# A nanobody on the helical face of RPA14

The surface this nanobody covers is mostly one side of a helix, where hydrophobic side chains lie among a few polar ones, along with a neighbouring strand and part of the N-terminal loop. It belongs to the replication protein A 14 kDa subunit (RPA14) of Pomacea canaliculata. All structures and binding effects here are computed, not measured, and may be mistaken.

Target sequence: MNSNSSRHRINAALMPKYHGRQVCLLGKAKDVDPNGTYFTLTSSDGRDVRITLNEPLSEYVAGLTEVHGVVQGNSIICDNYVLFSEEASNKFDMVLYNQAVEMMEKAADYYIQGVEQE

Starting nanobody: QVQLQESGGGLVQAGGSLRLSCTASGRTSSIGVRGWFRQAPGKDREFVAAILGGMILTDNAGSVKGRFTISRDNAKNTVYLQMNSLKPEDTAVYYCAALVTENGNSANVTEYWGQGTQVTVSS

The two are predicted to dock like this:
Amino acid sequence: MNSNSSRHRINAALMPKYHGRQVCLLGKAKDVDPNGTYFTLTSSDGRDVRITLNEPLSEYVAGLTEVHGVVQGNSIICDNYVLFSEEASNKFDMVLYNQAVEMMEKAADYYIQGVEQE
Amino acid sequence: QVQLQESGGGLVQAGGSLRLSCTASGRTSSIGVRGWFRQAPGKDREFVAAILGGMILTDNAGSVKGRFTISRDNAKNTVYLQMNSLKPEDTAVYYCAALVTENGNSANVTEYWGQGTQVTVSS
Repeated sequence: MNSNSSRHRINAALMPKYHGRQVCLLGKAKDVDPNGTYFTLTSSDGRDVRITLNEPLSEYVAGLTEVHGVVQGNSIICDNYVLFSEEASNKFDMVLYNQAVEMMEKAADYYIQGVEQE
Repeated sequence: QVQLQESGGGLVQAGGSLRLSCTASGRTSSIGVRGWFRQAPGKDREFVAAILGGMILTDNAGSVKGRFTISRDNAKNTVYLQMNSLKPEDTAVYYCAALVTENGNSANVTEYWGQGTQVTVSS
């Protein structure tokens, strides 16, 4: 599914606030199910998140990965993902990225949609 | 240690466009993140968009969905906010912000803010 819906960029700690909503979670992929139906994403805050796939993986998944999907409990139901090269993964400053995610959440209203706060 | 200067604000008709600029000076090699926030009268400051390295972070779920684009020119130490299809609701002071890493340590950051530039969108 080629979703063009808006997605909130979060880390794992923010998942409870976004239950049932479209999100973007960036992290490092590991522990891929041998049948390709799930894998683990280590979020920018260091917490592991289960990524559940609607169709078995057809490619090798590891390293820096951006997951687009819906938060369901402690996991994300993946609509789409983007893999980054090994070079990009090695250069990516995940700690700084997490600082940016936290800054955006702290500075922005809980409802980052402009009209809903009233 | 880092100074941020916004420019490009002003009065514009609804449906129009503006391009905001944020030029950094000082110890700019330590800037890891630069972005835009805005604050309308009587409202809390809200996130608009940011750049971290080559990655763009955007408030796609918010009031600016698809209308604003952030970009940068590293040679000029400048980030831009291109604002299209402006609405009266976009009227606000727009602030440039930066996260600066201390001693190369991304876990230890200092926030810097510009003085803001007024954007007024008339109907």

Numbering runs sequentially along each chain, not by an antibody scheme. At the start, the binder's CDR3 loop lies along target D93 to M103, its CDR2 reaches target F84, F92 and Y97, and its framework residues F37 and F47 cover target M103, M104 and A107. Every mutation is in the binder, and each mutant is compared with the baseline, the best design so far.

## CDR3 and the start of the helix

Problem: What does S106L, in CDR3, do to predicted affinity?

Solution: Predicted affinity falls steeply. Binder S106 hydrogen-bonds to target D93 and rests against V95 and L96, whereas the mutant has no reliably modelled position on the target. Leucine might seem to suit those hydrophobic neighbours, but its bulk and missing hydroxyl probably outweigh that.

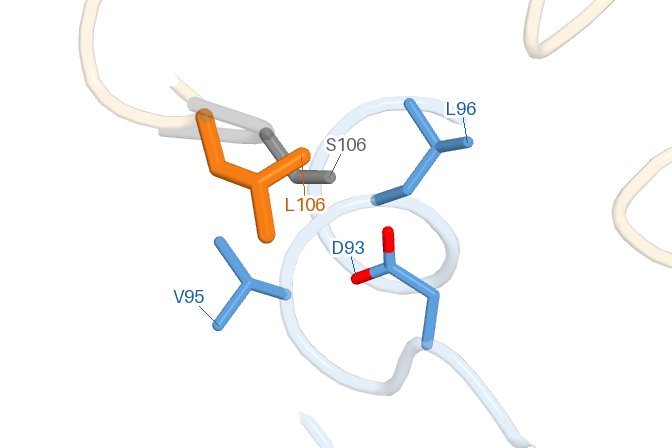
S106L is overlaid on the baseline pose, with the old side chain gray, the new one orange, and target D93, V95 and L96 blue. Only one of the repeated predictions is pictured each time, with dashes for its possible hydrogen bonds; the text follows the consensus of the predictions, so the two can differ.

Problem: How does G32F/S106I, spanning CDR1 and CDR3, fare?

Solution: Computed binding goes far down, and no convincing complex emerges. Binder G32 only grazes target L96, and phenylalanine may not fit there. Isoleucine cannot replace the serine's hydrogen bond to target D93. Either mutation could be responsible.

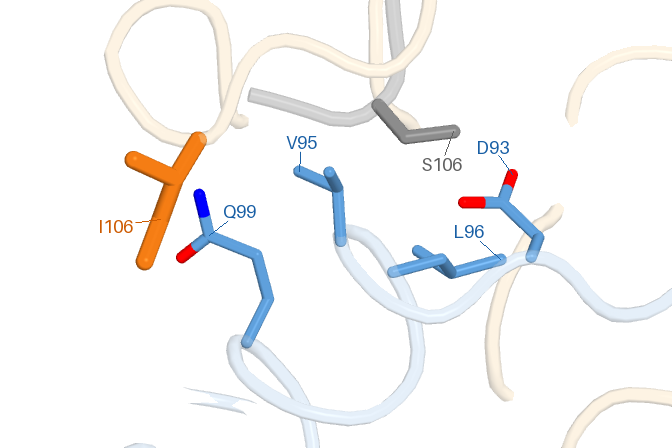
S106I is overlaid on the baseline pose beside target D93, V95, L96 and Q99.

## The margins of the CDRs

Problem: What follows from D59T, at the end of CDR2?

Solution: Predicted binding is stronger, and D59T enters the baseline. Neither side chain holds a steady contact with the target, although the binder shifts its pose. Removing a charge or adding a strand-favouring residue may help CDR2 settle, but the contacts do not explain the gain.

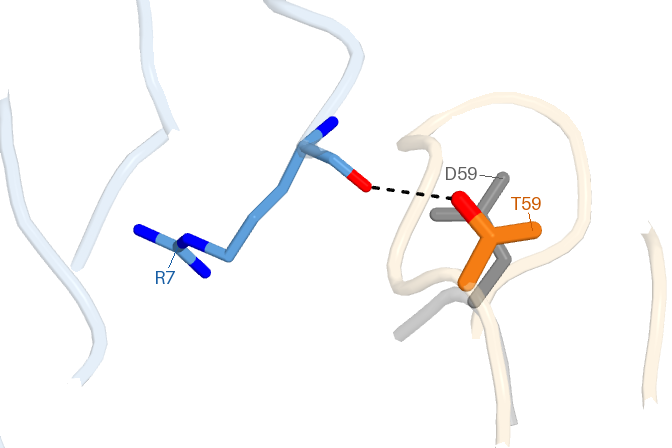
D59T is shown near target R7, with the earlier binder superimposed on the new pose.

Problem: G32L/Y112G enlarges a CDR1 residue and removes a CDR3 ring. What is the effect?

Solution: The pair is predicted to be severely damaging. Binder G32 scarcely reaches target L96 and binder Y112 has no lasting contact, yet the mutant cannot be placed with confidence. One or both original residues may support the shape of the loops.

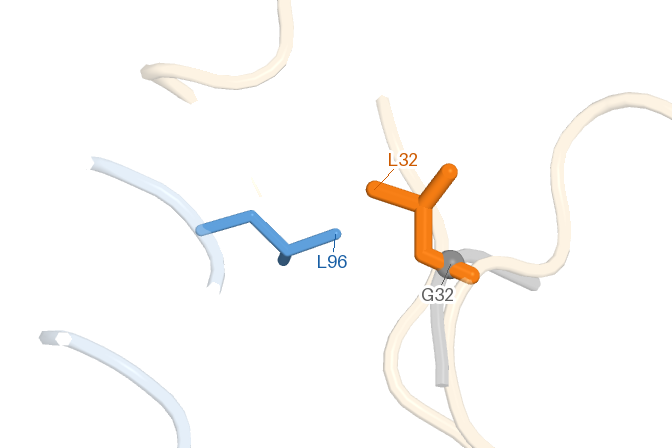
G32L is shown with target L96.

## CDR3 beside target D93

Problem: With T59 in place, how does S106L behave?

Solution: Predicted binding is again much weaker. In this baseline, binder S106 makes a backbone hydrogen bond to target Q99 as well as its contacts with D93, V95 and L96. Leucine leaves the pose uncertain, so the preference for serine holds in both backgrounds.

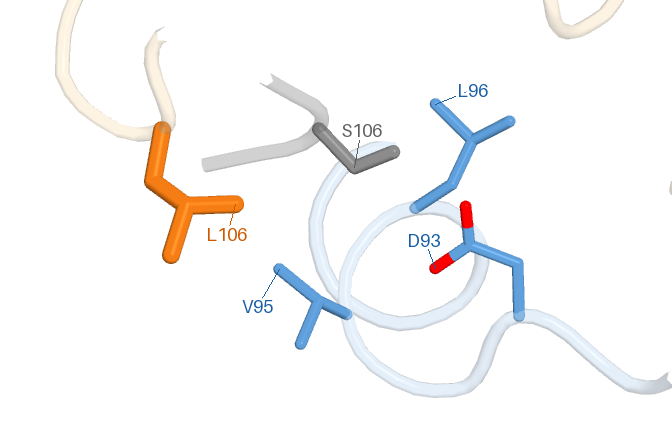
S106L is superimposed on the baseline pose next to target D93, V95 and L96.

Problem: And what does the polar substitution S106D do?

Solution: Predicted affinity falls sharply, with no dependable pose. Serine can donate a hydrogen bond to target D93, while aspartate would bring a like charge beside it. Together with the leucine results, this suggests a need for a small, neutral donor.

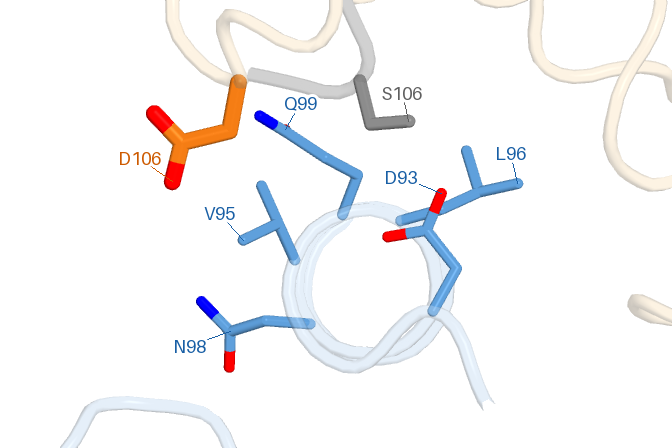
S106D is overlaid on the baseline pose among target D93, V95, L96, N98 and Q99.

## CDR2 and its neighbouring loops

Problem: How does M55F/T101M, in CDR2 and CDR3, compare with the baseline?

Solution: Computed binding goes up, and both mutations are carried forward. Binder M55 touches target F84 and F92, and phenylalanine keeps these while adding A88 and K91. Binder M101 settles against target L96, which threonine only brushed, and binder D44 gains contact with target A108. Fuller hydrophobic packing is a plausible cause, though neither mutation can be credited alone.

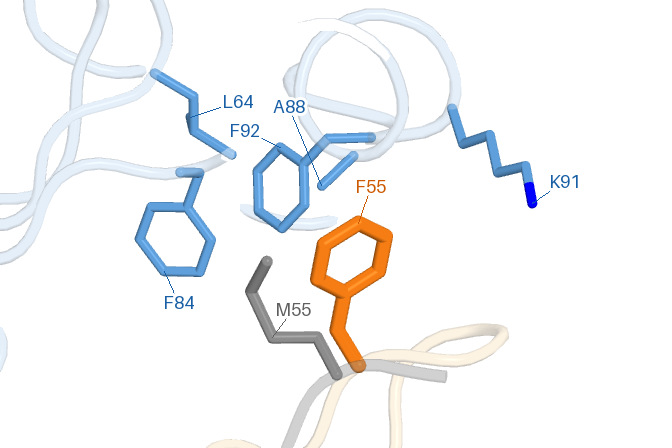
M55F is shown with target L64, F84, A88, K91 and F92.

Problem: What happens with G32L/T58F, in CDR1 and CDR2?

Solution: Predicted binding is far weaker, and the complex is poorly defined. Binder T58 makes a backbone hydrogen bond to target R9, which a bulky ring might displace. However, G32L, at the fringe of target L96, also appears in an earlier damaging pair, so the blame cannot be assigned.

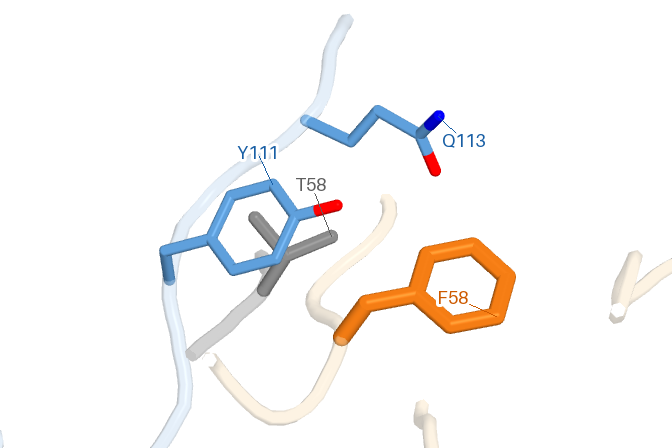
T58F is shown with target Y111 and Q113.

Problem: R34M removes a positive charge from CDR1. How does the prediction respond?

Solution: Predicted affinity rises, and M34 joins the baseline. Neither residue contacts the target steadily, but binder R45, in the framework, now lies against target Y111. The benefit seems indirect, perhaps arising from altered packing within the nanobody.

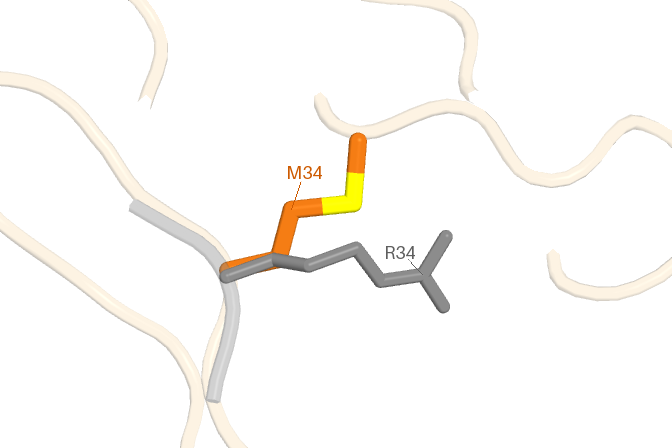
R34M is shown with no target residue near enough to draw.

Problem: What is the effect of L52K, in CDR2?

Solution: It is predicted to be highly damaging. Binder L52 nestles against target L96 and Y97, and with lysine no trustworthy pose is found. Burying a charge against this hydrophobic patch is probably costly.

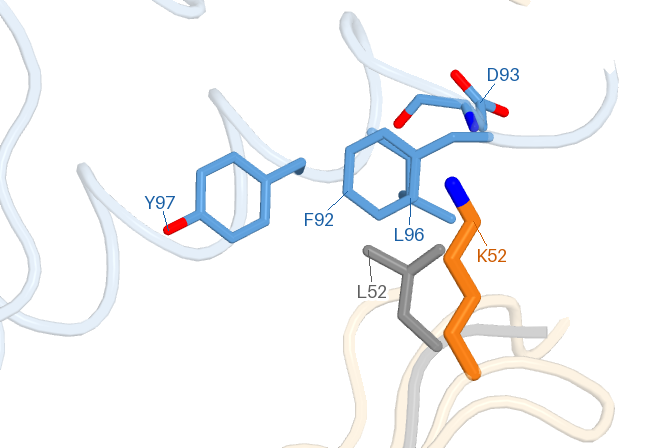
L52K is overlaid on the baseline pose near target F92, D93, L96 and Y97.

Problem: How does L52I fare at the same position?

Solution: Computed binding goes down a long way. Isoleucine still meets target L96 and Y97 and even adds A100, but the pose moves and binder T58 loses its backbone hydrogen bond to target R9. Branching closer to the backbone may force that move. Shape appears to matter here as well as hydrophobicity.

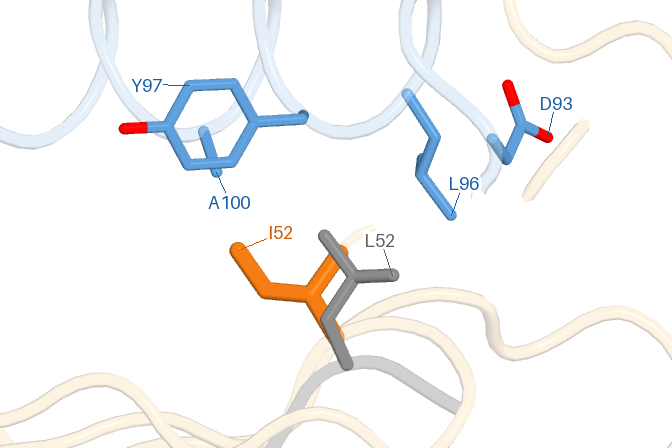
L52I is shown with target D93, L96, Y97 and A100.

## The middle of the helix and the aromatic patch

Problem: T59L/A98L puts leucines in CDR2 and at the base of CDR3. What results?

Solution: Predicted affinity falls greatly, and the binder's placement becomes unreliable. Binder T59 just skims target R7, and binder A98 has no steady contact, so lost contacts explain little. A larger side chain at either site could disturb the nanobody's own structure.

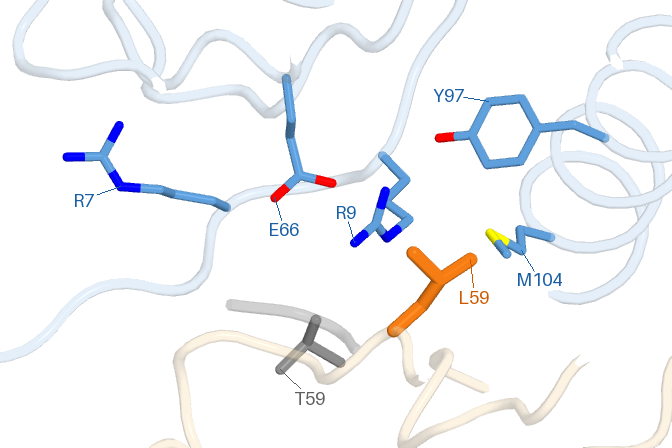
T59L is overlaid on the baseline pose with target R7, R9, E66, Y97 and M104.

Problem: What does L99Y/A107T, entirely within CDR3, do?

Solution: Predicted binding becomes much weaker, without a credible pose. In the baseline, binder L99 sits on target Q99, A100 and M103, and binder A107 makes a backbone hydrogen bond to target Q99. Tyrosine may be too large against the helix, or threonine may distort the loop; the pair cannot distinguish these.

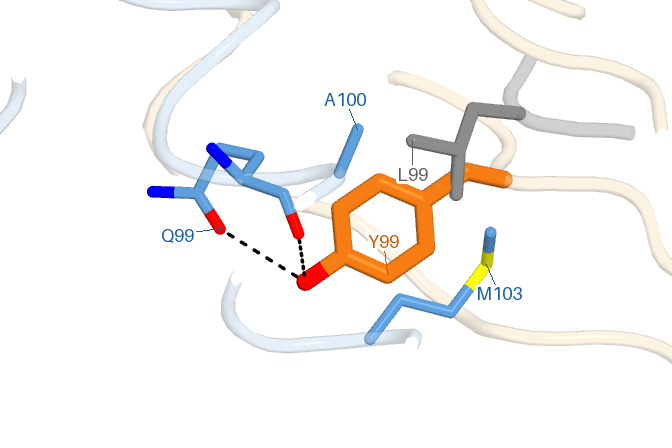
L99Y is shown with target Q99, A100 and M103.

Problem: How does F55W, a larger ring in CDR2, compare?

Solution: Computed binding goes down steeply. Tryptophan keeps phenylalanine's contacts with target F84, A88 and F92 and also reaches L64, so the contacts alone do not account for the loss. The larger ring may fit this patch only with strain.

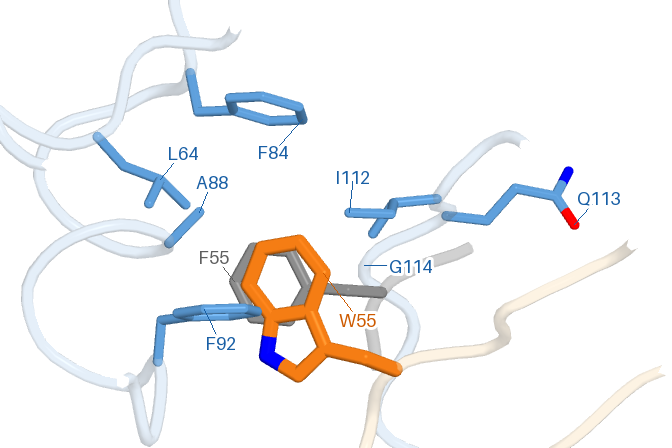
F55W is shown with target residues including L64, F84, A88 and F92.

Problem: What is the outcome of L99I, in CDR3?

Solution: It is predicted to be tolerated, with about the same binding, and the baseline keeps leucine. Isoleucine covers the same target residues, Q99, A100 and M103, although binder F37 loses touch with M103. Unlike binder position 52, this site accepts either isomer.

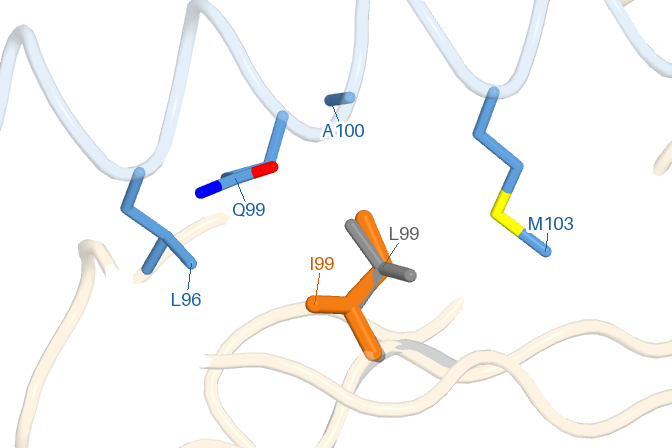
L99I is shown with target L96, Q99, A100 and M103.

## CDR2 and the target's N-terminal loop

Problem: What does T58P, in CDR2, do to predicted binding?

Solution: Predicted binding is weaker. The backbone hydrogen bond to target R9 gives way to a glancing contact, and binder Q39 and R45 both part from target Y111. Proline restricts the backbone and lacks an amide hydrogen, either of which could undo that bond.

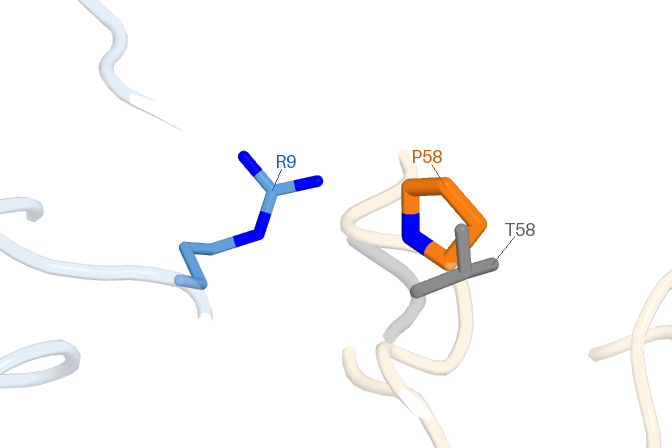
T58P is shown with target R9.

Problem: F55M/T59D restores two starting residues in CDR2. How does it fare?

Solution: Predicted affinity falls by a wide margin. Methionine retains target F84, A88 and F92 and adds L64, while aspartate gives up the faint contact with target R7. The pose shifts, pulling binder Q39 and R45 off target Y111 and binder W113 off target A107. This agrees with the earlier gain from D59T, but each reversal's share is unknown.

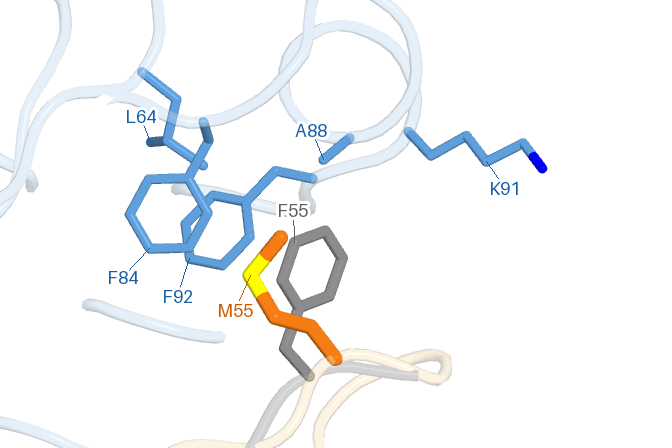
F55M is shown with target L64, F84, A88, K91 and F92.

## CDR1 and the base of CDR3

Problem: What happens when a CDR1 mutation accompanies L99I, in S30G/L99I?

Solution: Computed binding is essentially unchanged, and the baseline stays. Binder position 30 has no steady target contact as serine or glycine. Isoleucine again covers target Q99, A100 and M103. Binder F37 loses target M103 and binder R45 loses target Y111, at no evident cost.

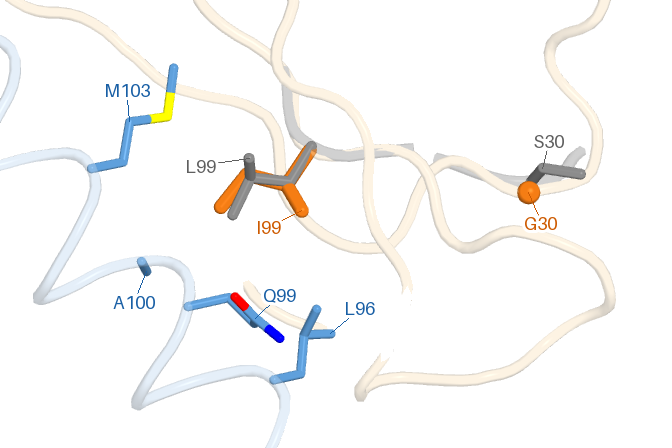
S30G/L99I is shown with target L96, Q99, A100 and M103.

## The whole interface

The best design carries R34M/M55F/D59T/T101M. Its predicted binding is far stronger than that of the starting nanobody, and its interface is modelled with confidence.

Final nanobody: QVQLQESGGGLVQAGGSLRLSCTASGRTSSIGVMGWFRQAPGKDREFVAAILGGFILTTNAGSVKGRFTISRDNAKNTVYLQMNSLKPEDTAVYYCAALVMENGNSANVTEYWGQGTQVTVSS

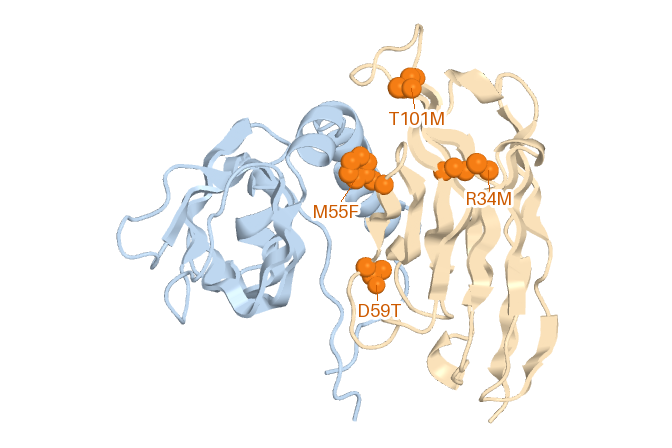
The final complex shows the target in pale blue and the binder in pale orange, with side chains that differ from the start as orange spheres.

The predictions favour a binder that covers the target helix with closely fitted hydrophobic side chains. Binder position 52 prefers leucine against target L96 and Y97, while position 99 takes leucine or isoleucine against target Q99, A100 and M103. Binder F55, on target F84, A88 and F92, and binder M101, on target L96, are favoured as a pair. Farther along, binder F37, F47 and W113 together cover target M103, M104 and A107, and binder Q39 and R45 meet target Y111, though these framework positions are untested.

Polar contacts border this packing. The predictions favour serine at binder position 106, facing target D93, and loops that preserve the backbone hydrogen bonds from binder S106 and A107 to target Q99 and from binder T58 to target R9. Neutral M34 and T59 in the binder are preferred to the original charged residues, despite little or no direct contact.

The substitutions to avoid in the binder are leucine or aspartate at 106, lysine or isoleucine at 52, tryptophan at 55 and proline at 58. Enlarging binder G32 is also suspect, although it is only tested alongside other mutations. On this surface, the predictions favour a side chain that fits over one that merely touches more of the target.